The target was the non-LEE-encoded effector NleG from Escherichia coli.

Target sequence: MLRNRILSALPGMGGRNSLQEKISECAFTVDIEKLQCPITLEQPEKGIFVKNSDGSDVCTLFDAAAFSRLTGEDLPHPLTREPITSSMIVSQEQCIYDQAKGNFVIK

Starting nanobody (VHH), numbered sequentially along the chain: QVQLQESGGGLVQPGGSLRLSCAASGDTSGIFLMGWYRQSPGKQRELVATINSGGKTYHVYSVKGRFTISRENAKNAWYLQMNSLKPEDTGVYYCHAFEEGRPESWGQGTQVTVSS

Computed backbone of the complex, before any changes:
């Protein structure tokens, strides 16, 4: 709580930061082996789950820094080529692995 | 900017195989990631597989175990080996290059039709 209030008070955090703020909020330390980011093709140390499209329950794990750079360049979602919105960025707790789909999904 | 040209598409029966090729020309020094995308009628283009300069690969779940992306550095060429083809694999397949500091590059596409 206090840490978040301090960060929100910093100058220059307004306006165009909604995606970057959501990425920072939802990024997590990846501790599950053999997960691969589609951008870096490596297992991320810090990861982020992103829905494949705004209406999809299917999520993809990305390296948080690589995904942040992608959004900073206004590039589309790497898998679906859809525009990236803040509602597509979800927290780790919202996702579970679905073995039948071979993907993470929203609970 | 690189120029990409796909080949190897065609008509094949379910369960069959095809090998798609992507030839790159021009300045390829900036390419850090190559990919295959496909587009089914009435749908958006979607990722199929990627390969980086170090040879690591990524395949989307629907093709994992059936498709294999590969690279032949000496020829500036990339391949998609497609085995155990299904009707849902039908579409136009595009080669794609991610280049540092440049617009994305796309080929013109090659048609794959899986039908009995």
């Amino acid at each position: 709580m206090l840490r978040n209030r301090i960060l929100s008070a910093l100058p220059g955090m307004g306006g165009r930061n909604s995606l970057q703020e959501k990425i920072s909020e939802c990024a997590f330390t990846v501790d599950i082996e053999k997960l691969q980011c589609p951008i870096t093709l490596e297992q991320p140390e810090k990861g982020i789950f992103v829905k494949n499209s705004d209406g999809s329950d299917v999520c993809t794990l990305f390296d948080a820094a690589a995904f942040s750079r992608l959004t900073g360049e206004d590039l589309p979602h790497p898998l679906t080529r859809e525009p990236i919105t803040s509602s597509m960025i979800v927290s780790q707790e919202q996702c579970i692995y679905d073995q039948a789909k071979g993907n993470f999904v929203i609970k | 900017q690189v120029q990409l040209q796909e080949s190897g598409g065609g008509l094949v029966q379910p369960g069959g195989s095809l090998r798609l090729s992507c030839a790159a020309s021009g300045d390829t020094s900036g390419i850090f990631l190559m990919g295959w995308y496909r587009q089914s009628p009435g749908k958006q283009r979607e990722l199929v597989a990627t390969i980086n300069s170090g040879g690591k690969t990524y395949h989307v779940y629907s093709v994992k175990g059936r498709f294999t992306i590969s690279r032949e550095n000496a020829k500036n060429a990339w391949y998609l080996q497609m085995n155990s083809l299904k009707p849902e694999d039908t579409g136009v397949y595009y080669c794609h290059a991610f280049e540092e500091g440049r617009p994305e590059s796309w080929g013109q596409g090659t048609q794959v039709t899986v039908s009995s």

All structures and binding effects described here were inferred by computation, not observed in experiments.

The first trial combined T50M, K56H and T57F in the binder's CDR2. T50 had grazed target P38 and L41, K56 had lain against L41 and formed a salt bridge with E42, and the backbone of T57 had hydrogen-bonded to Q36. The bottom line was poorer predicted binding, so the starting sequence remained the working design. The variant could not be placed reliably on the target. Loss of the salt bridge may have contributed, but no substitution was isolated.

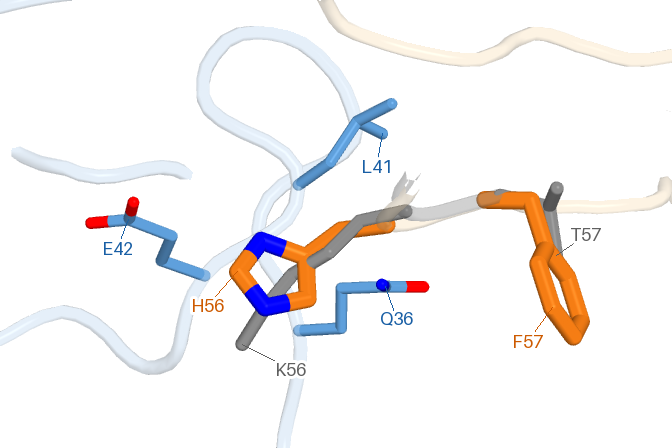
K56H and T57F near target Q36, L41 and E42, with old side chains gray, new ones orange and target residues blue. Here and below, any dashes link polar atoms that lie close in one sampled model; some don't hold up in repeat predictions, and the text doesn't count them.

Trial 2 made Y58S in CDR2, where the tyrosine had rested on target Q36, P38 and L41. Relative to the working design, Y58S was predicted to bind far worse, and it was dropped. No dependable binding arrangement emerged. Serine was probably too small and polar to cover this largely nonpolar patch.

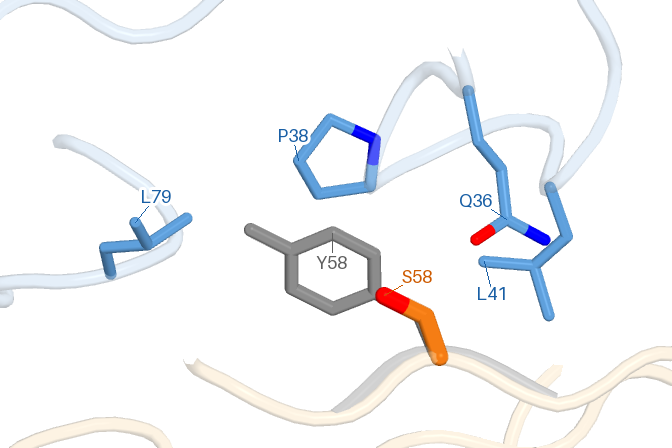
Y58S, laid onto the earlier design's pose, with target Q36, P38, L41 and L79.

Trial 3 made L33S in CDR1, replacing a leucine that touched target L41. The variant looked like neither a better nor a worse binder in the model, and L33 stayed. The serine hydrogen-bonded to the backbone of target I39, which may have offset the lost nonpolar contact.

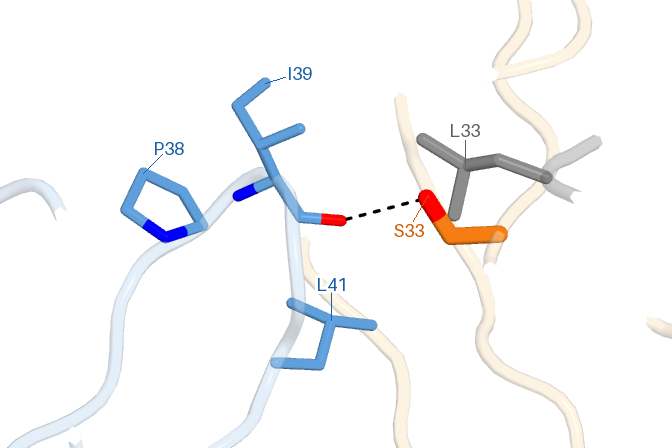
L33S beside target P38, I39 and L41.

Trial 4 made F98L in CDR3, at a residue with no consistent target contact. Predicted binding improved, and the variant became the working design. L98 had no consistent contact either, but binder E100 gained a salt bridge with target R69, and binder E104 came to rest against L75. The effect was probably indirect, with the smaller side chain letting CDR3 settle differently.

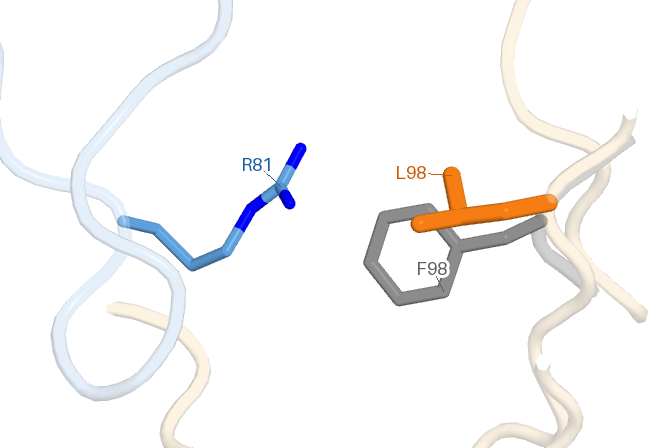
F98L with target R81.

Trial 5 made E104S in CDR3. The glutamate had lain against target L75 and formed a salt bridge with R81. The substitution seemed highly unfavorable to predicted binding and was not kept. The model found no convincing complex, plausibly because serine had neither the charge to pair with R81 nor the length to reach L75.

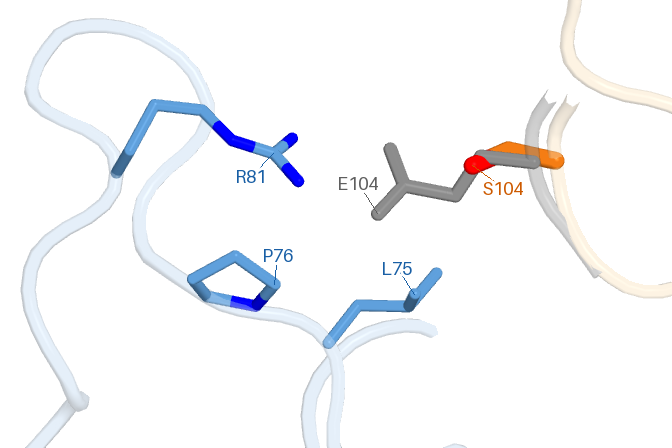
E104S, laid onto the earlier design's pose, with target L75, P76 and R81.

Trial 6 combined L33A, K56R and Y58F. Binder L33 had touched target L41, K56 had paired with E42, and Y58 had covered Q36, P38 and L41. The bottom line was much poorer predicted binding, and the set was discarded. The variant's placement was uncertain, even though arginine kept the positive charge and phenylalanine kept the ring. The contacts did not reveal which change was responsible.

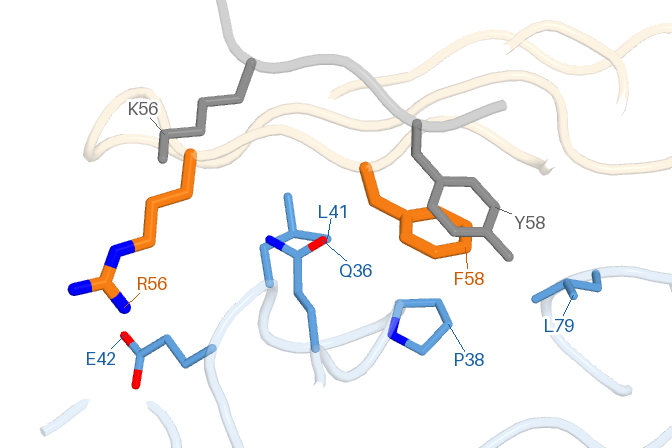
Y58F and K56R with target Q36, P38, L41, E42 and L79.

Trial 7 combined L33A, T57Y and E100D. Binder L33 had contacted target L41, the T57 backbone had bonded to Q36, and E100 had formed a salt bridge with R69. Relative to the working design, the variant was predicted to bind worse, and it was set aside. Y57 kept the hydrogen bond, which needed only the main chain. A33 and D100 made no lasting contacts, and binder E104 lost touch with target L75. Aspartate may have been too short to reach R69, though its share of the loss was unknown.

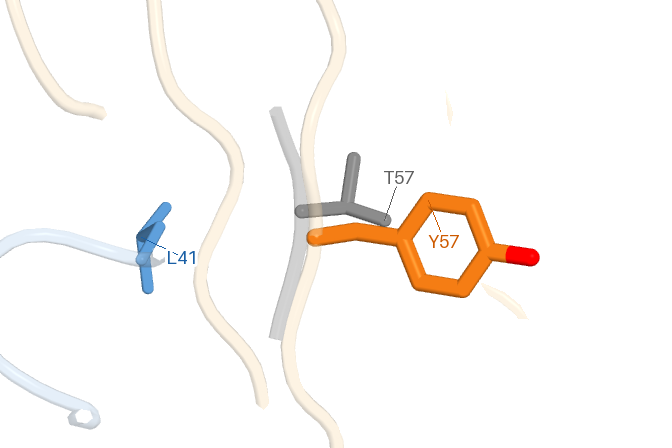
T57Y near target L41.

Trial 8 made E104F, again replacing the glutamate that met target L75 and R81. The variant looked like a much worse binder in the model, and E104 was retained. No trustworthy complex was obtained. Since both a small polar residue and a large nonpolar one had failed here, the charge pairing with R81 was probably what mattered.

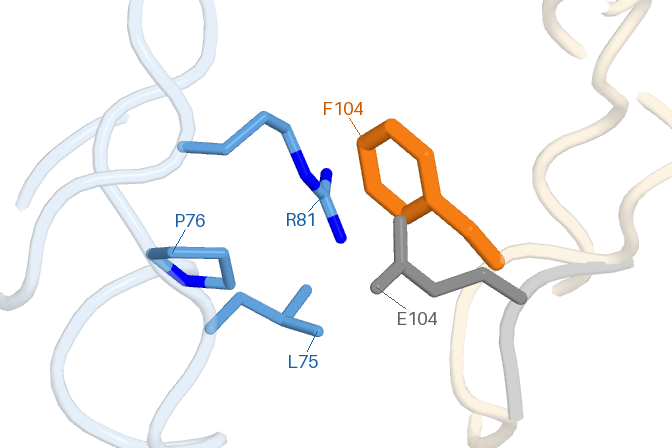
E104F, laid onto the earlier design's pose, with target L75, P76 and R81.

Trial 9 made E100F in CDR3, at the glutamate paired with target R69. Computed binding improved, and E100F joined F98L in the working design. The ring lay against R69, L70 and E73 of a target helix and against the nearby L75. Binder G101 gained a backbone hydrogen bond to E73, and binder F32 and L33 gained contact with I39. Burying the leucines and the aliphatic stems of the charged residues was apparently worth more than the salt bridge.

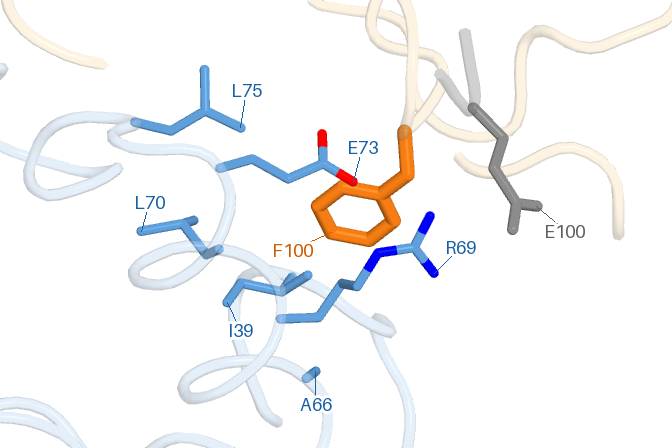
E100F with target I39, A66, R69, L70, E73 and L75.

Trial 10 made M34Q in CDR1, where the methionine had no regular contact with the target. The substitution seemed inconsequential for predicted binding and was not adopted. Glutamine also stayed clear of the target, which likely explained the indifference.

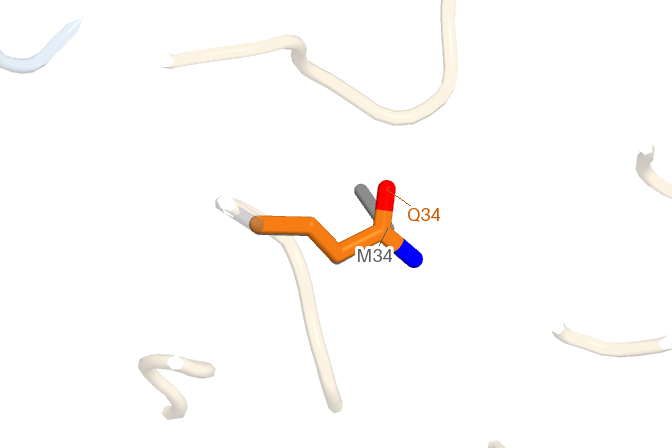
M34Q, with no target residue close enough to be drawn.

Trial 11 combined L33T, Y58W and F100H. Binder L33 had touched target I39 and L41, Y58 had covered Q36, P38 and L41, and F100 had met R69, L70, E73 and L75. The bottom line was far poorer predicted binding, and none of these was kept. T33 hydrogen-bonded to the I39 backbone, and W58 kept the tyrosine's contacts while adding L79. H100, however, only brushed R69, and binder F32 lost I39. The smaller, more polar histidine was a plausible cause, but it was not tested alone.

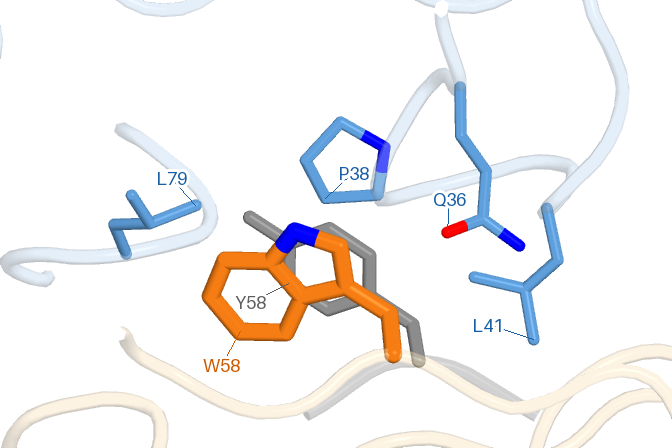
Y58W with target Q36, P38, L41 and L79.

Trial 12 combined F32V, L33S and F100Y. Binder F32 had touched target I39, L33 had touched I39 and L41, and F100 had covered R69, L70, E73 and L75. Relative to the working design, the variant was predicted to bind about the same, and it was not carried forward. V32 and S33 had no persistent contacts, while Y100 kept R69 and E73. This suggested that the CDR1 contacts were dispensable and that tyrosine could stand in for phenylalanine at 100.

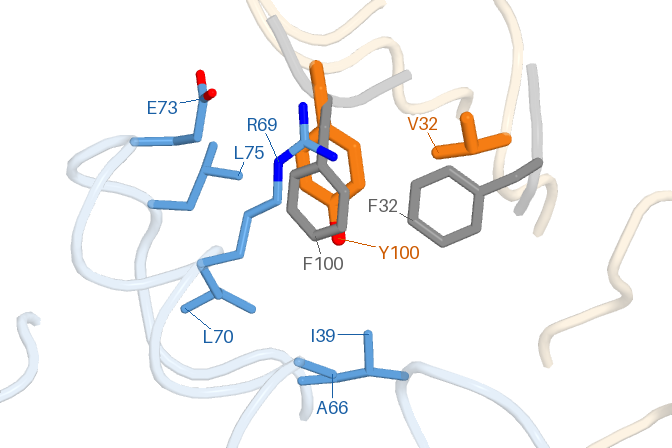
F100Y and F32V with target I39, A66, R69, L70, E73 and L75.

Trial 13 made Y58K, replacing the ring that sat on target Q36, P38 and L41. The variant looked like a far worse binder in the model, so Y58 stayed. It could not be positioned with any certainty. Lysine had the length that serine lacked, but its charge probably suited the proline and leucine surface poorly.

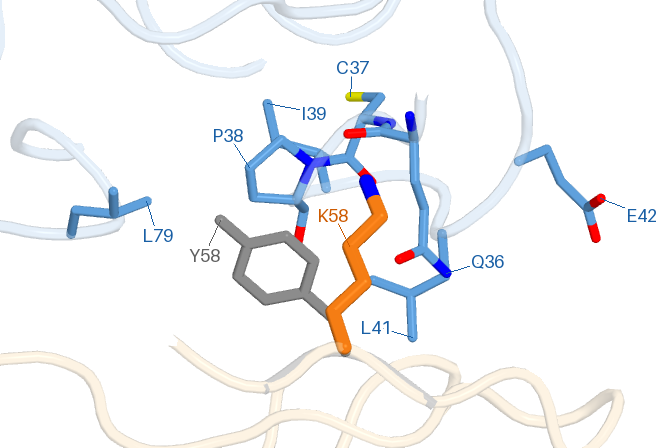
Y58K, laid onto the earlier design's pose, with target Q36, C37, P38, I39, L41, E42 and L79.

Trial 14 made K56H alone, at the lysine that lay against target E42 and formed a salt bridge with it. Predicted binding deteriorated sharply, and K56 was retained. The model gave no reliable arrangement. Histidine, shorter and mostly uncharged at neutral pH, probably could not sustain the pairing with E42.

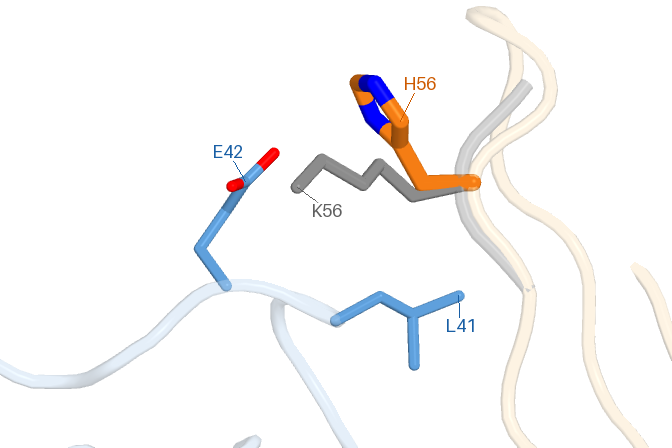
K56H, laid onto the earlier design's pose, with target L41 and E42.

Trial 15 combined I31F, M34Q and Y58L. Binder I31 and M34 in CDR1 had made no consistent target contact, while Y58 had covered Q36, P38 and L41. The set seemed favorable to predicted binding, and all three entered the working design. F31 and Q34 stayed off the target, and L58 kept the tyrosine's partners, so an aromatic ring was evidently not required. Binder F32 gained target T40, while framework Y61 lost its contact with target G102. Leucine may have fitted the nonpolar patch well, but the gain could not be assigned to one substitution.

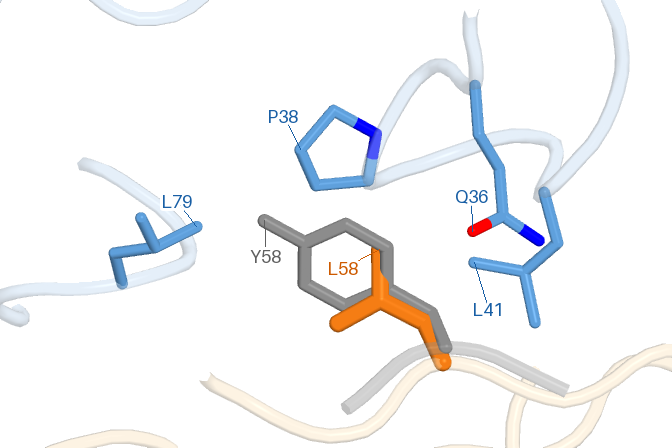
Y58L with target Q36, P38, L41 and L79.

Trial 16 made L33S in this new background, where the leucine touched target I39 and L41. The bottom line was essentially unchanged predicted binding, and L33 stayed. S33 made no lasting contact, binder Y61 regained target G102, and binder F100 lost L70. With no hydrogen bond to compensate this time, the leucine's contacts appeared to contribute little.

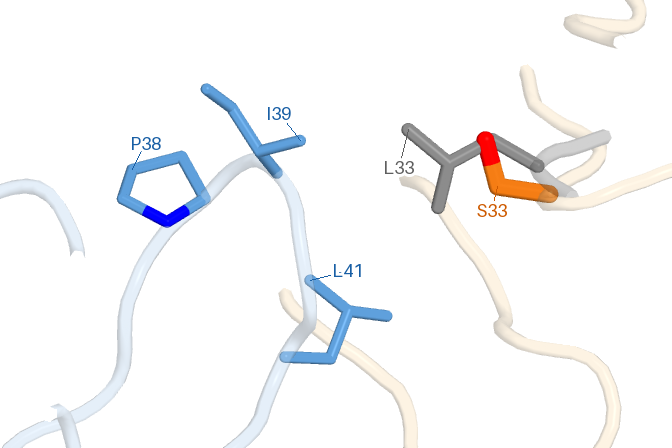
L33S with target P38, I39 and L41.

The best design overall came from trial 15 and carried I31F, M34Q, Y58L, F98L and E100F. It was predicted to bind far better than the starting nanobody, and its interface was modelled with confidence.

Final sequence: QVQLQESGGGLVQPGGSLRLSCAASGDTSGFFLQGWYRQSPGKQRELVATINSGGKTLHVYSVKGRFTISRENAKNAWYLQMNSLKPEDTGVYYCHALEFGRPESWGQGTQVTVSS

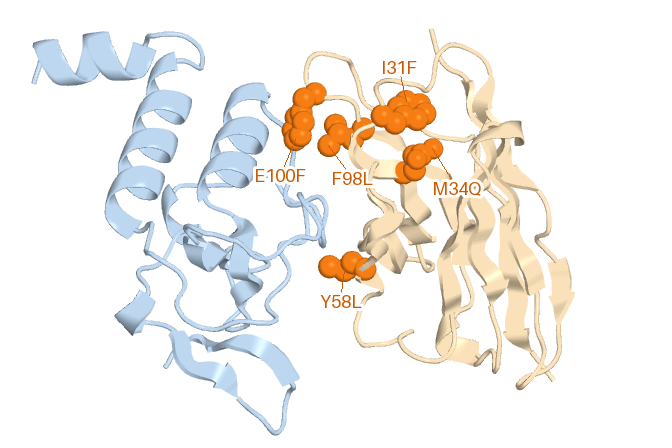
The whole final complex, with the target pale blue, the binder pale orange and side chains that differ from the start as orange spheres.

For this target, the predictions favored a salt bridge at each of two loops: binder K56 with target E42, and binder E104 with target R81. They also favored nonpolar cover in two places. Binder position 100 did best with phenylalanine against target R69, L70, E73 and L75, with tyrosine tolerated in one combination, and leucine at 98 appeared to help seat CDR3. Position 58 accepted leucine or tyrosine over target Q36, P38 and L41, although size and hydrophobicity were no guarantee, since combinations containing phenylalanine or tryptophan there fared badly.

The framework also took part in the final model, though it was never varied. Binder Y37 and W106 lay against target R81, and Y37 and L47 hydrogen-bonded to the backbone of P78 and L79, respectively. CDR1 was more forgiving, accepting serine at 33 and glutamine at 34. The predictions argued against removing the charge at 56 or 104, against a small polar or charged residue at 58, and, less firmly, against aspartate or histidine at 100.